The starting design is an antibody Fv set against a NifU C-terminal domain-containing protein from Bacteroidota, part of the NIF system for iron-sulfur cluster assembly.

Target sequence: MDKVEIREKVEKALEEIRPYLMNDGGNLSLISIDEDLTVNIRLEGNCVGCRINHMTMKLGVEETIRKYVPHIKGVVSVE

Starting design: VH: QVQLVQSGAEVKKPGSSVKVSCKASGYTSDRLYIHWVRQAPGQGLEWMGWIDDEEDEIQYNEKFKGRVTITADKSTSTAYMELSSLRSEDTAVYYCARLFIFRYYWGQGTTVTVSS VL: DIQMTQSPSSLSASVGDRVTITCKASQNIGKWLAWYQQKPGKAPKSLISSASILESGVPSRFSGSGSGTDFTLTISSLQPEDFATYFCQQLVNLRLTFGQGTKVEIK

The predicted pose of the binder on its target:
């Protein structure tokens, strides 16, 4: 799977996540995808230091991305 | 398509143990991330613990204080919950559940009856 | 742990009635709350996530509202298939906690 296809699928996953975050006043954006398939995101708005536990956020985001790209190494918040 | 299929009903005597299985299917990820929750007759839902086989993490509700053991077998996509030293108040329906896209999917439940 | 308190514990209603059920969290959980429907002998069925997001296939007569600590599930016109127990769950952390449930019975 080439890098363009991976990015498109990750963006599709993030669009599925956004309604849940925006409903609580937050959002996220894709920053980059590393060569080892680590997906780097930025949490925005109320998601920065938000009420949802970081492990719950990580699982919710990571498992959604894995629906489209099963072989990602993981998700990292970069801010 | 996402499915959690549990083992069948069990009738047990006080002091024995029960092991309930939960097979996950319909996911593109092979991660076994499973909660166990029980419901006694006429009662609410009570969380027992969870396992995440990717992070090698297990957490238990202290109420069960060493009586519950949660395990996972990635090769069969199956999680297990074992409850030991059974008492009559352990009679309940036992559910497995998994978080996916910020909501929980549930197994069909396994009825465990503890009686003399 | 985040305690979830529902009211009422039970109610009687007729087909066509508007039904409201409330759930209160012991701390601010934002909109991170789910609602479930459970029929006897069945696993919980997801109705609403994130306080107000209706699950796919759930009739539009169901709606959720609230944020912070106080949440409401509304059934705008009760149907025969809606007689069930309803409960809430916080979605903030992995130590799951649930409201005690609200049994909706036919009058």
């Amino acid at each position: 799977m080439d890098k363009v296809e991976i990015r498109e699928k990750v963006e599709k996953a993030l669009e599925e996540i956004r309604p849940y975050l925006m409903n609580d006043g937050g959002n996220l954006s894709l920053i980059s995808i590393d060569e080892d398939l680590t997906v780097n995101i930025r949490l925005e708005g109320n998601c920065v230091g938000c009420r949802i536990n970081h492990m719950t956020m990580k699982l919710g985001v990571e498992e959604t991305i894995r629906k489209y790209v099963p072989h990602i190494k993981g998700v990292v918040s970069v801010e | 398509q996402v499915q959690l299929v549990q083992s069948g009903a069990e009738v047990k005597k006080p002091g024995s143990s029960v092991k309930v299985s939960c097979k996950a299917s319909g996911y593109t990820s092979d991660r076994l991330y499973i909660h166990w929750v029980r419901q006694a007759p006429g009662q609410g839902l009570e969380w027992m613990g969870w396992i995440d086989d990717e992070e090698d993490e297990i957490q238990y509700n202290e109420k069960f204080k060493g009586r519950v053991t949660i395990t996972a077998d990635k090769s069969t996509s199956t999680a297990y919950m074992e409850l030991s030293s059974l008492r009559s108040e352990d009679t309940a329906v036992y559910y497995c559940a998994r978080l996916f896209i910020f909501r929980y999917y549930w197994g069909q439940g396994t009825t465990v009856t503890v009686s003399s | 742990d985040i305690q979830m308190t529902q009211s009422p514990s039970s109610l009687s209603a007729s087909v066509g009635d508007r039904v409201t059920i409330t759930c209160k969290a012991s701390q601010n959980i934002g909109k991170w709350l789910a609602w479930y429907q459970q029929k006897p002998g069945k696993a919980p069925k997801s109705l609403i996530s994130s306080a107000s997001i209706l699950e796919s296939g759930v009739p539009s007569r169901f709606s959720g509202s609230g944020s912070g600590t106080d949440f409401t599930l509304t059934i705008s016109s009760l149907q025969p298939e809606d007689f069930a127990t309803y409960f809430c769950q916080q979605l903030v952390n992995l130590r799951l906690t649930f409201g005690q449930g609200t049994k909706v019975e036919i009058k």

Residues are numbered sequentially along each chain, not by an antibody scheme. Binder residues are marked VH or VL, and unmarked residues belong to the target. All structures and statements about binding here come from computation, not experiment.

The Fv sits on a mostly helical surface. VH F102 in CDR-H3 lies against I17, Y20, I52, M57 and G60, while VL W32 in CDR-L1 contacts Y20, L21 and I52 and hydrogen-bonds to D24. CDR-L3 runs along I52, N53, T56 and L59. VH R31, E54, E55 and R98 form salt bridges with E62, R66, K58 and E63, respectively. This design is the first baseline, and each variant is compared with the baseline current at that point.

## Variant 1: VH I101S

VH I101S ranks level with the baseline and is not kept. The CDR-H3 isoleucine rests against Y20 and T64, whereas serine hydrogen-bonds to E16 and T64, and neighbouring VH F102 gains contact with L21 and V61. These gains appear to offset the lost nonpolar contact.

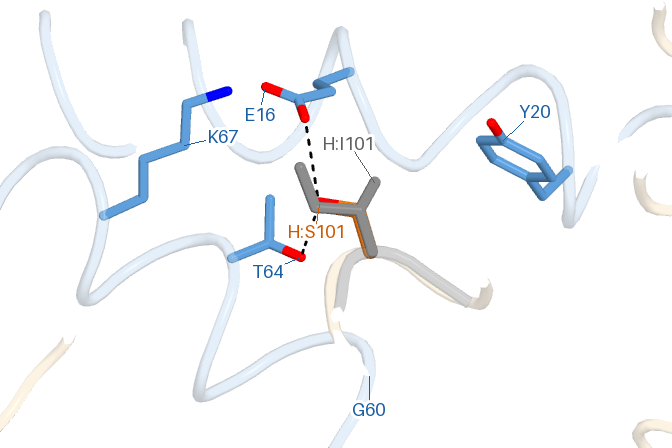
VH I101S with E16, Y20, G60, T64 and K67, showing the old side chain in gray, the new one in orange and target residues in blue. These views use one predicted model apiece and draw its polar contacts as dashes; some don't hold up in repeat predictions, and the text doesn't count them.

## Variant 2: VL V92D

VL V92D underperforms in silico. In CDR-L3, valine lies against I52 while its backbone hydrogen-bonds to N53 and T56. Aspartate gives up these contacts for a salt bridge with R51, the pose shifts, and VH R31 loses its bridge to E62. The new charge pair probably cannot replace a close fit along the target loop.

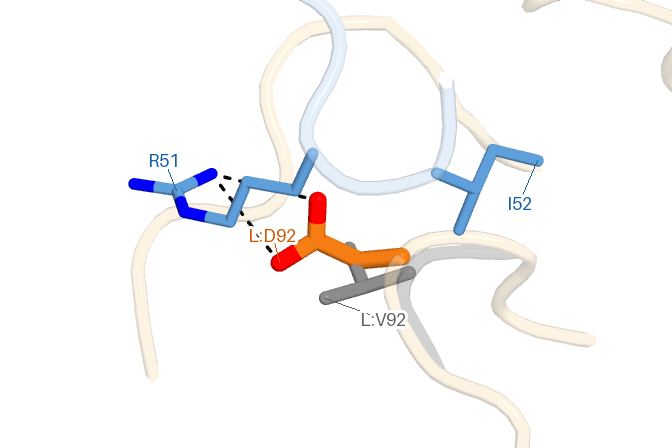
VL V92D with R51 and I52, the old binder superposed on the new pose.

## Variant 3: VH F100E

VH F100E leaves predicted binding essentially unchanged, so the baseline stands. The CDR-H3 phenylalanine lies against E63 and K67, and glutamate makes no lasting contact. VH S29 and VH R31 both pick up contacts with E63, which may compensate for the missing ring.

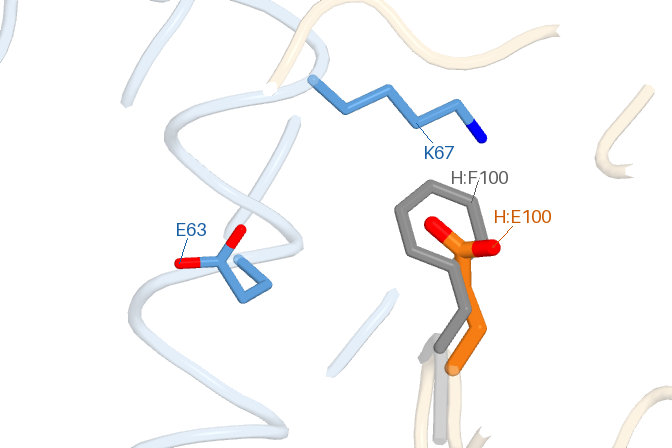
VH F100E with E63 and K67.

## Variant 4: VL L91A

With VL L91A, the ranking holds steady and the edit is not retained. Leucine and alanine both only graze I52 and T56, suggesting that this CDR-L3 side chain contributes little to the interface.

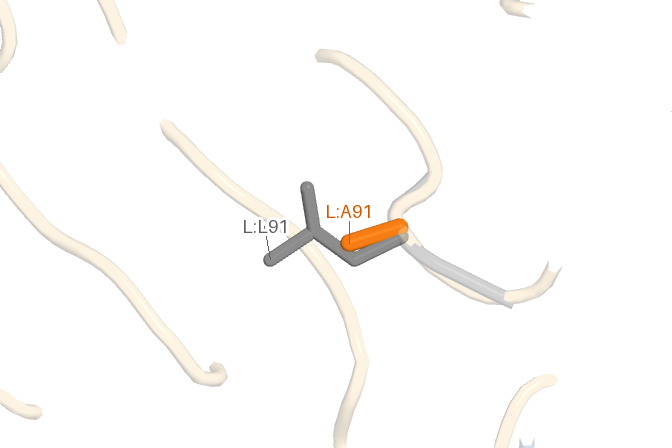
VL L91A, with no target residue near enough to be drawn.

## Variant 5: VL W32S

VL W32S is predicted to diminish binding sharply. Tryptophan covers Y20, L21, D24 and I52 and hydrogen-bonds to D24, combining a broad nonpolar face with a polar ring NH. With serine, the Fv cannot be placed reliably, so its new contacts are unknown. Serine is presumably too small to fill the site.

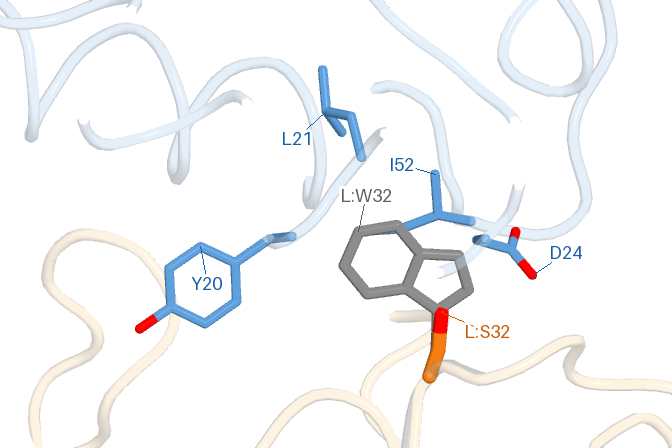
VL W32S with Y20, L21, D24 and I52, the variant superposed on the earlier design's pose.

## Variant 6: VH L99H+F102L and VL G30K+N93E

The combination of VH L99H+F102L and VL G30K+N93E ranks far worse, and the Fv adopts a different pose. VH L102 meets D24 and T56 instead of the nonpolar patch that phenylalanine occupies. VH H99 lies against M55 and T56, where leucine only skims T56, L59 and G60. VL K30 and VL E93 find no stable partner, forfeiting the asparagine's contact with N53. Loss of the VH F102 ring is a plausible cause, but the four edits cannot be separated.

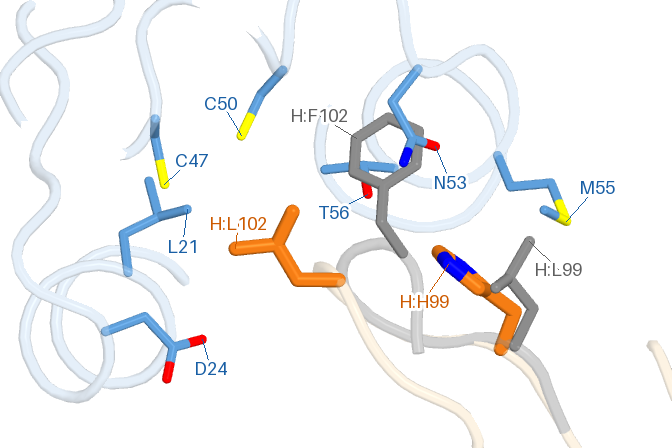
VH F102L+L99H with L21, D24, C47, C50, N53, M55 and T56, the old binder superposed on the new pose.

## Variant 7: VL L94A

VL L94A ranks worse than the baseline. The CDR-L3 leucine reaches T56 and L59, while alanine only brushes N53. The VL V92 backbone bond to T56 and the VH F102 contact with I52 also disappear. Leucine's nonpolar bulk may therefore help seat the surrounding residues as well.

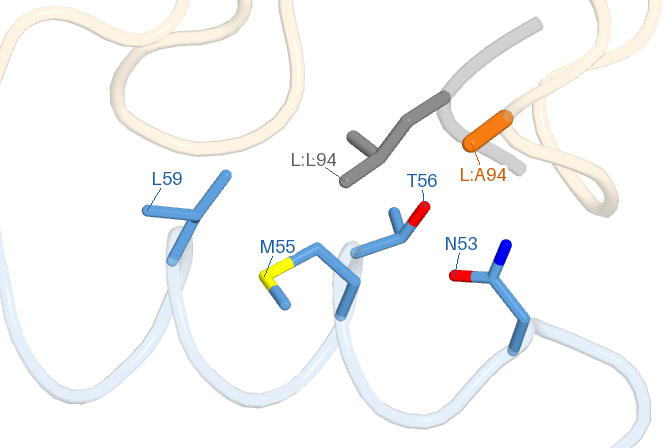
VL L94A with N53, M55, T56 and L59.

## Variant 8: VL G30M

Relative to the baseline, VL G30M underperforms in silico. The CDR-L1 glycine sits at the margin of D24 and R51. Methionine makes contact with D24, but VL W32 stops lying against that residue and VH F102 loses I52. The added bulk seems to disturb both aromatic side chains, and it offers little to an acidic partner.

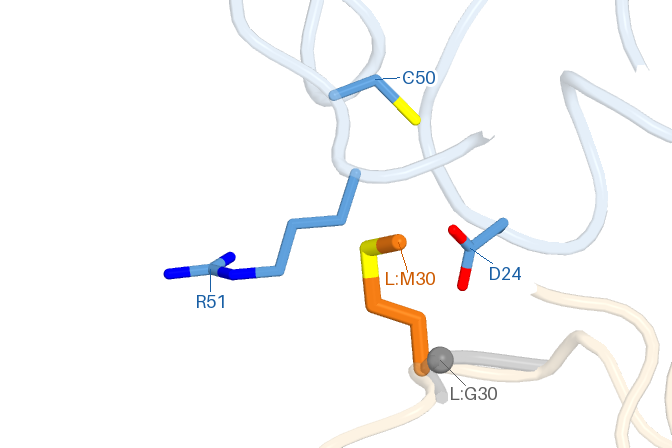
VL G30M with D24, C50 and R51.

## Variant 9: VH T28N+Y33F+E54D+L99F

VH T28N+Y33F+E54D+L99F outperforms the baseline in silico and replaces it. In CDR-H3, VH F99 settles onto T56, L59 and G60, which leucine scarcely reaches. A flat ring suits this stretch of helix, where glycine leaves the surface open. In CDR-H1, VH N28 hydrogen-bonds to the backbone of K67 instead of R66 and stays against P70, and VH F33 keeps the tyrosine's contact with L59.

In CDR-H2, VH D54 loses the glutamate's salt bridge to R66 but also escapes its close approach to the like-charged E62. VH W50 gains contact with M55, while VL V92 loses I52. Fuller coverage of the helix and less repulsion could both help, though no single edit can be credited.

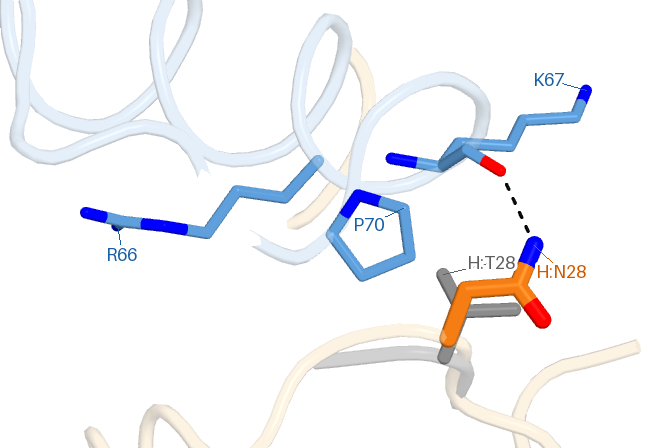
VH T28N with R66, K67 and P70.

## Variant 10: VL W32S

On the new baseline, VL W32S ranks far worse. Serine makes only glancing contact with D24 and G49, leaving behind the tryptophan's contacts with Y20, L21 and I52 and its hydrogen bond to D24. VH W50 also loses M55, and VH F99 loses L59. Two large penalties in different backgrounds point to the tryptophan as an anchor.

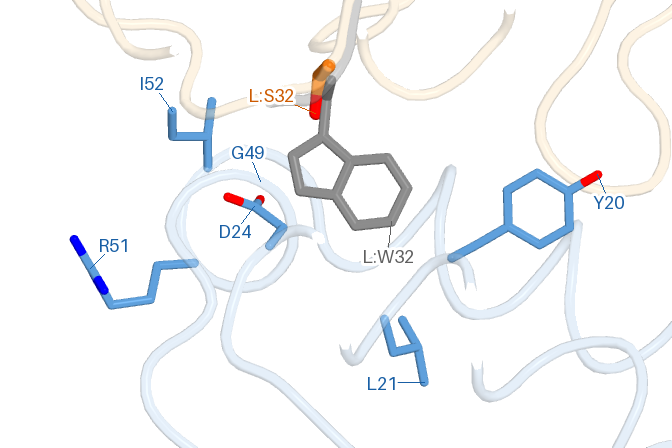
VL W32S with Y20, L21, D24, G49, R51 and I52.

## Variant 11: VH E57D and VL I53V+N93D+L94D

Together, VH E57D and VL I53V+N93D+L94D are predicted to diminish binding greatly. In CDR-L2, the shorter VL V53 loses Y20 and hardly reaches N23. VL D93 leaves N53, and VL D94 places a carboxylate against M55, the leucine's partner in this baseline. VH D57 loses what is already a faint contact with M55. Reduced coverage and two adjacent charges near a largely uncharged surface probably contribute, but their shares are unresolved.

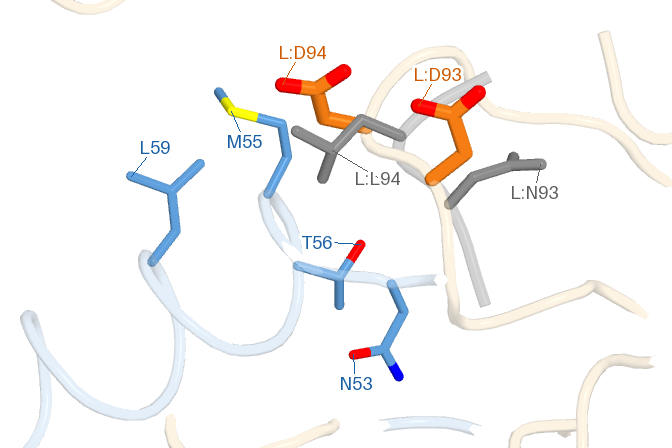
VL L94D+N93D with N53, M55, T56 and L59.

## Variant 12: VL L94K

VL L94K ranks worse. Leucine rests against M55, but lysine hardly meets it, and VH W50 loses M55 too. VH E55 gains a salt bridge to K58 while VH R31 loses its bridge to E62. A charged tip appears to be a poor match for the nonpolar methionine.

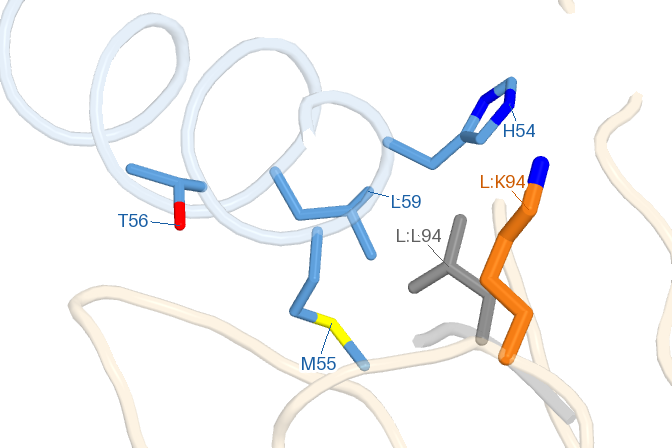
VL L94K with H54, M55, T56 and L59.

## Variant 13: VL L94D

On its own, VL L94D underperforms in silico. Aspartate retains only marginal contact with M55, and the VH R31 bridge to E62 and VH F100 contact with K67 are lost. The drop is smaller than in variant 11, so the other edits there probably add to the cost. Alanine, lysine and aspartate all fall short of leucine, consistent with a need for both size and nonpolar character.

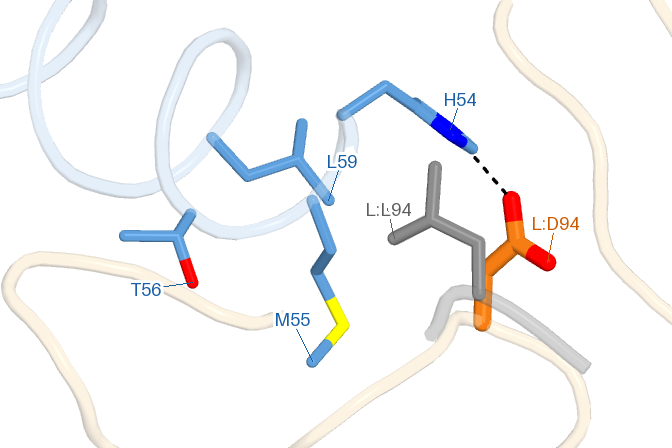
VL L94D with H54, M55, T56 and L59.

## Variant 14: VH E55Q

VH E55Q is predicted to boost binding and becomes the baseline. In this background, neither glutamate nor glutamine holds a persistent target contact. Adjacent VH D54, however, gains a salt bridge to R66, while VH I101 loses contact with E16. The benefit is likely indirect: removing one charge from the acidic CDR-H2 loop may let the aspartate settle against R66.

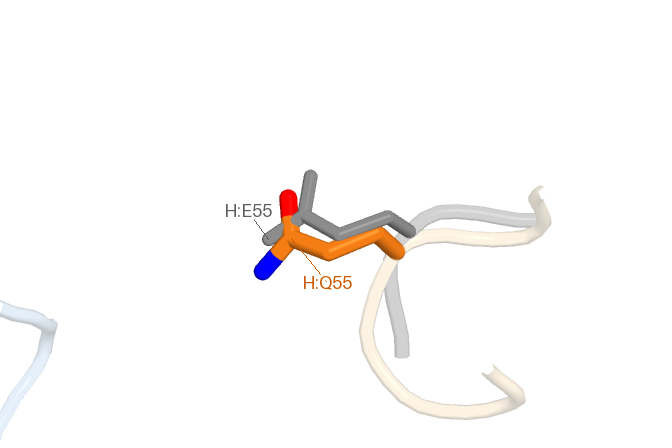
VH E55Q, with no target residue within drawing range.

## Variant 15: VH R98K

VH R98K ranks better and is carried forward. Arginine and lysine both form a salt bridge with E63 from the base of CDR-H3. Elsewhere, VH I101 gains contact with T64 and VL N28 with R51. The slimmer lysine may let the Fv sit closer, although the contacts at the edited position do not explain the gain.

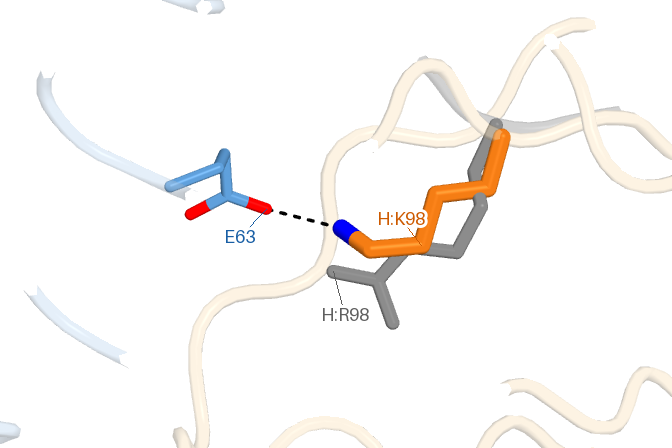
VH R98K with E63.

## Variant 16: VH F100L

VH F100L is predicted to diminish binding. Leucine keeps the phenylalanine's contact with E63 but not K67, and VH I101 loses T64. Losing the ring is not a sufficient explanation, since glutamate is tolerated here in the starting design. The different background, or the compensating contacts seen with glutamate, may account for the contrast.

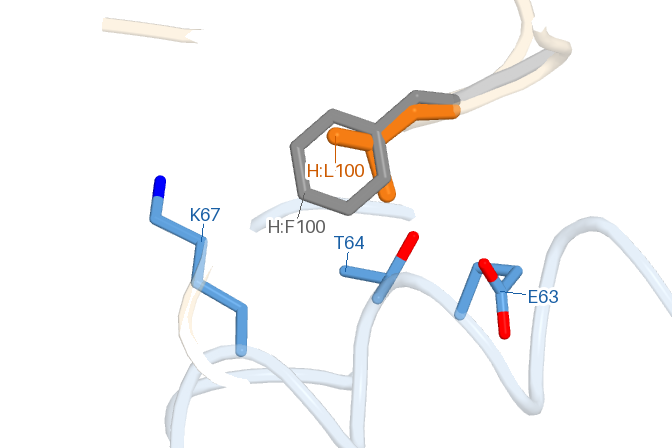
VH F100L with E63, T64 and K67.

## Final design

The best design is variant 15, which carries VH T28N+Y33F+E54D+E55Q+R98K+L99F and an unchanged VL. It ranks far better than the starting design, and its interface is predicted with confidence.

Final design: VH: QVQLVQSGAEVKKPGSSVKVSCKASGYNSDRLFIHWVRQAPGQGLEWMGWIDDDQDEIQYNEKFKGRVTITADKSTSTAYMELSSLRSEDTAVYYCAKFFIFRYYWGQGTTVTVSS VL: DIQMTQSPSSLSASVGDRVTITCKASQNIGKWLAWYQQKPGKAPKSLISSASILESGVPSRFSGSGSGTDFTLTISSLQPEDFATYFCQQLVNLRLTFGQGTKVEIK

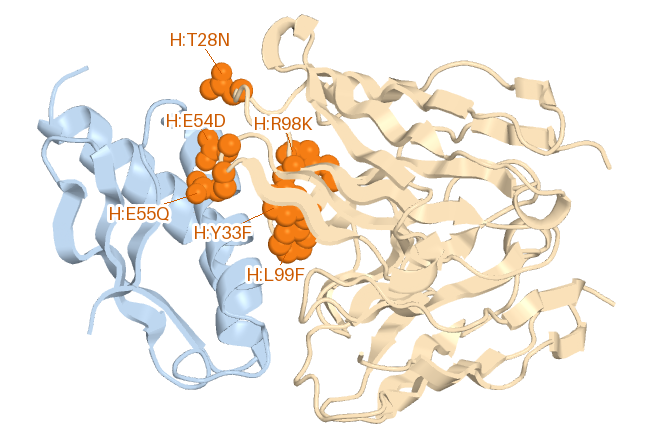
The whole final complex, with the target in pale blue, the binder in pale orange and side chains that differ from the start as orange spheres.

The predictions favor a binder that covers this target's nonpolar surface with aromatic rings. The clearest case is VL W32, spanning Y20, L21 and I52 while bonding to D24. VH F102 against I17, Y20, I52, M57 and G60, and VH F99 against T56, L59 and G60, extend that cover, though neither is tested alone. In CDR-L3, the favored residues are valine at VL 92, with backbone bonds to N53 and T56, and leucine at VL 94, against M55, T56 and L59.

Along the charged helix, the top-ranked arrangement pairs VH K98 with E63, VH R31 with E62 and VH D54 with R66, beside a neutral VH Q55. VL 91 and VH 101 tolerate smaller side chains in the starting design. The predictions disfavor shrinking VL W32 or VL L94, placing an acid at VL 92 or either charge at VL 94, adding bulk at VL G30, and replacing VH F100 with leucine.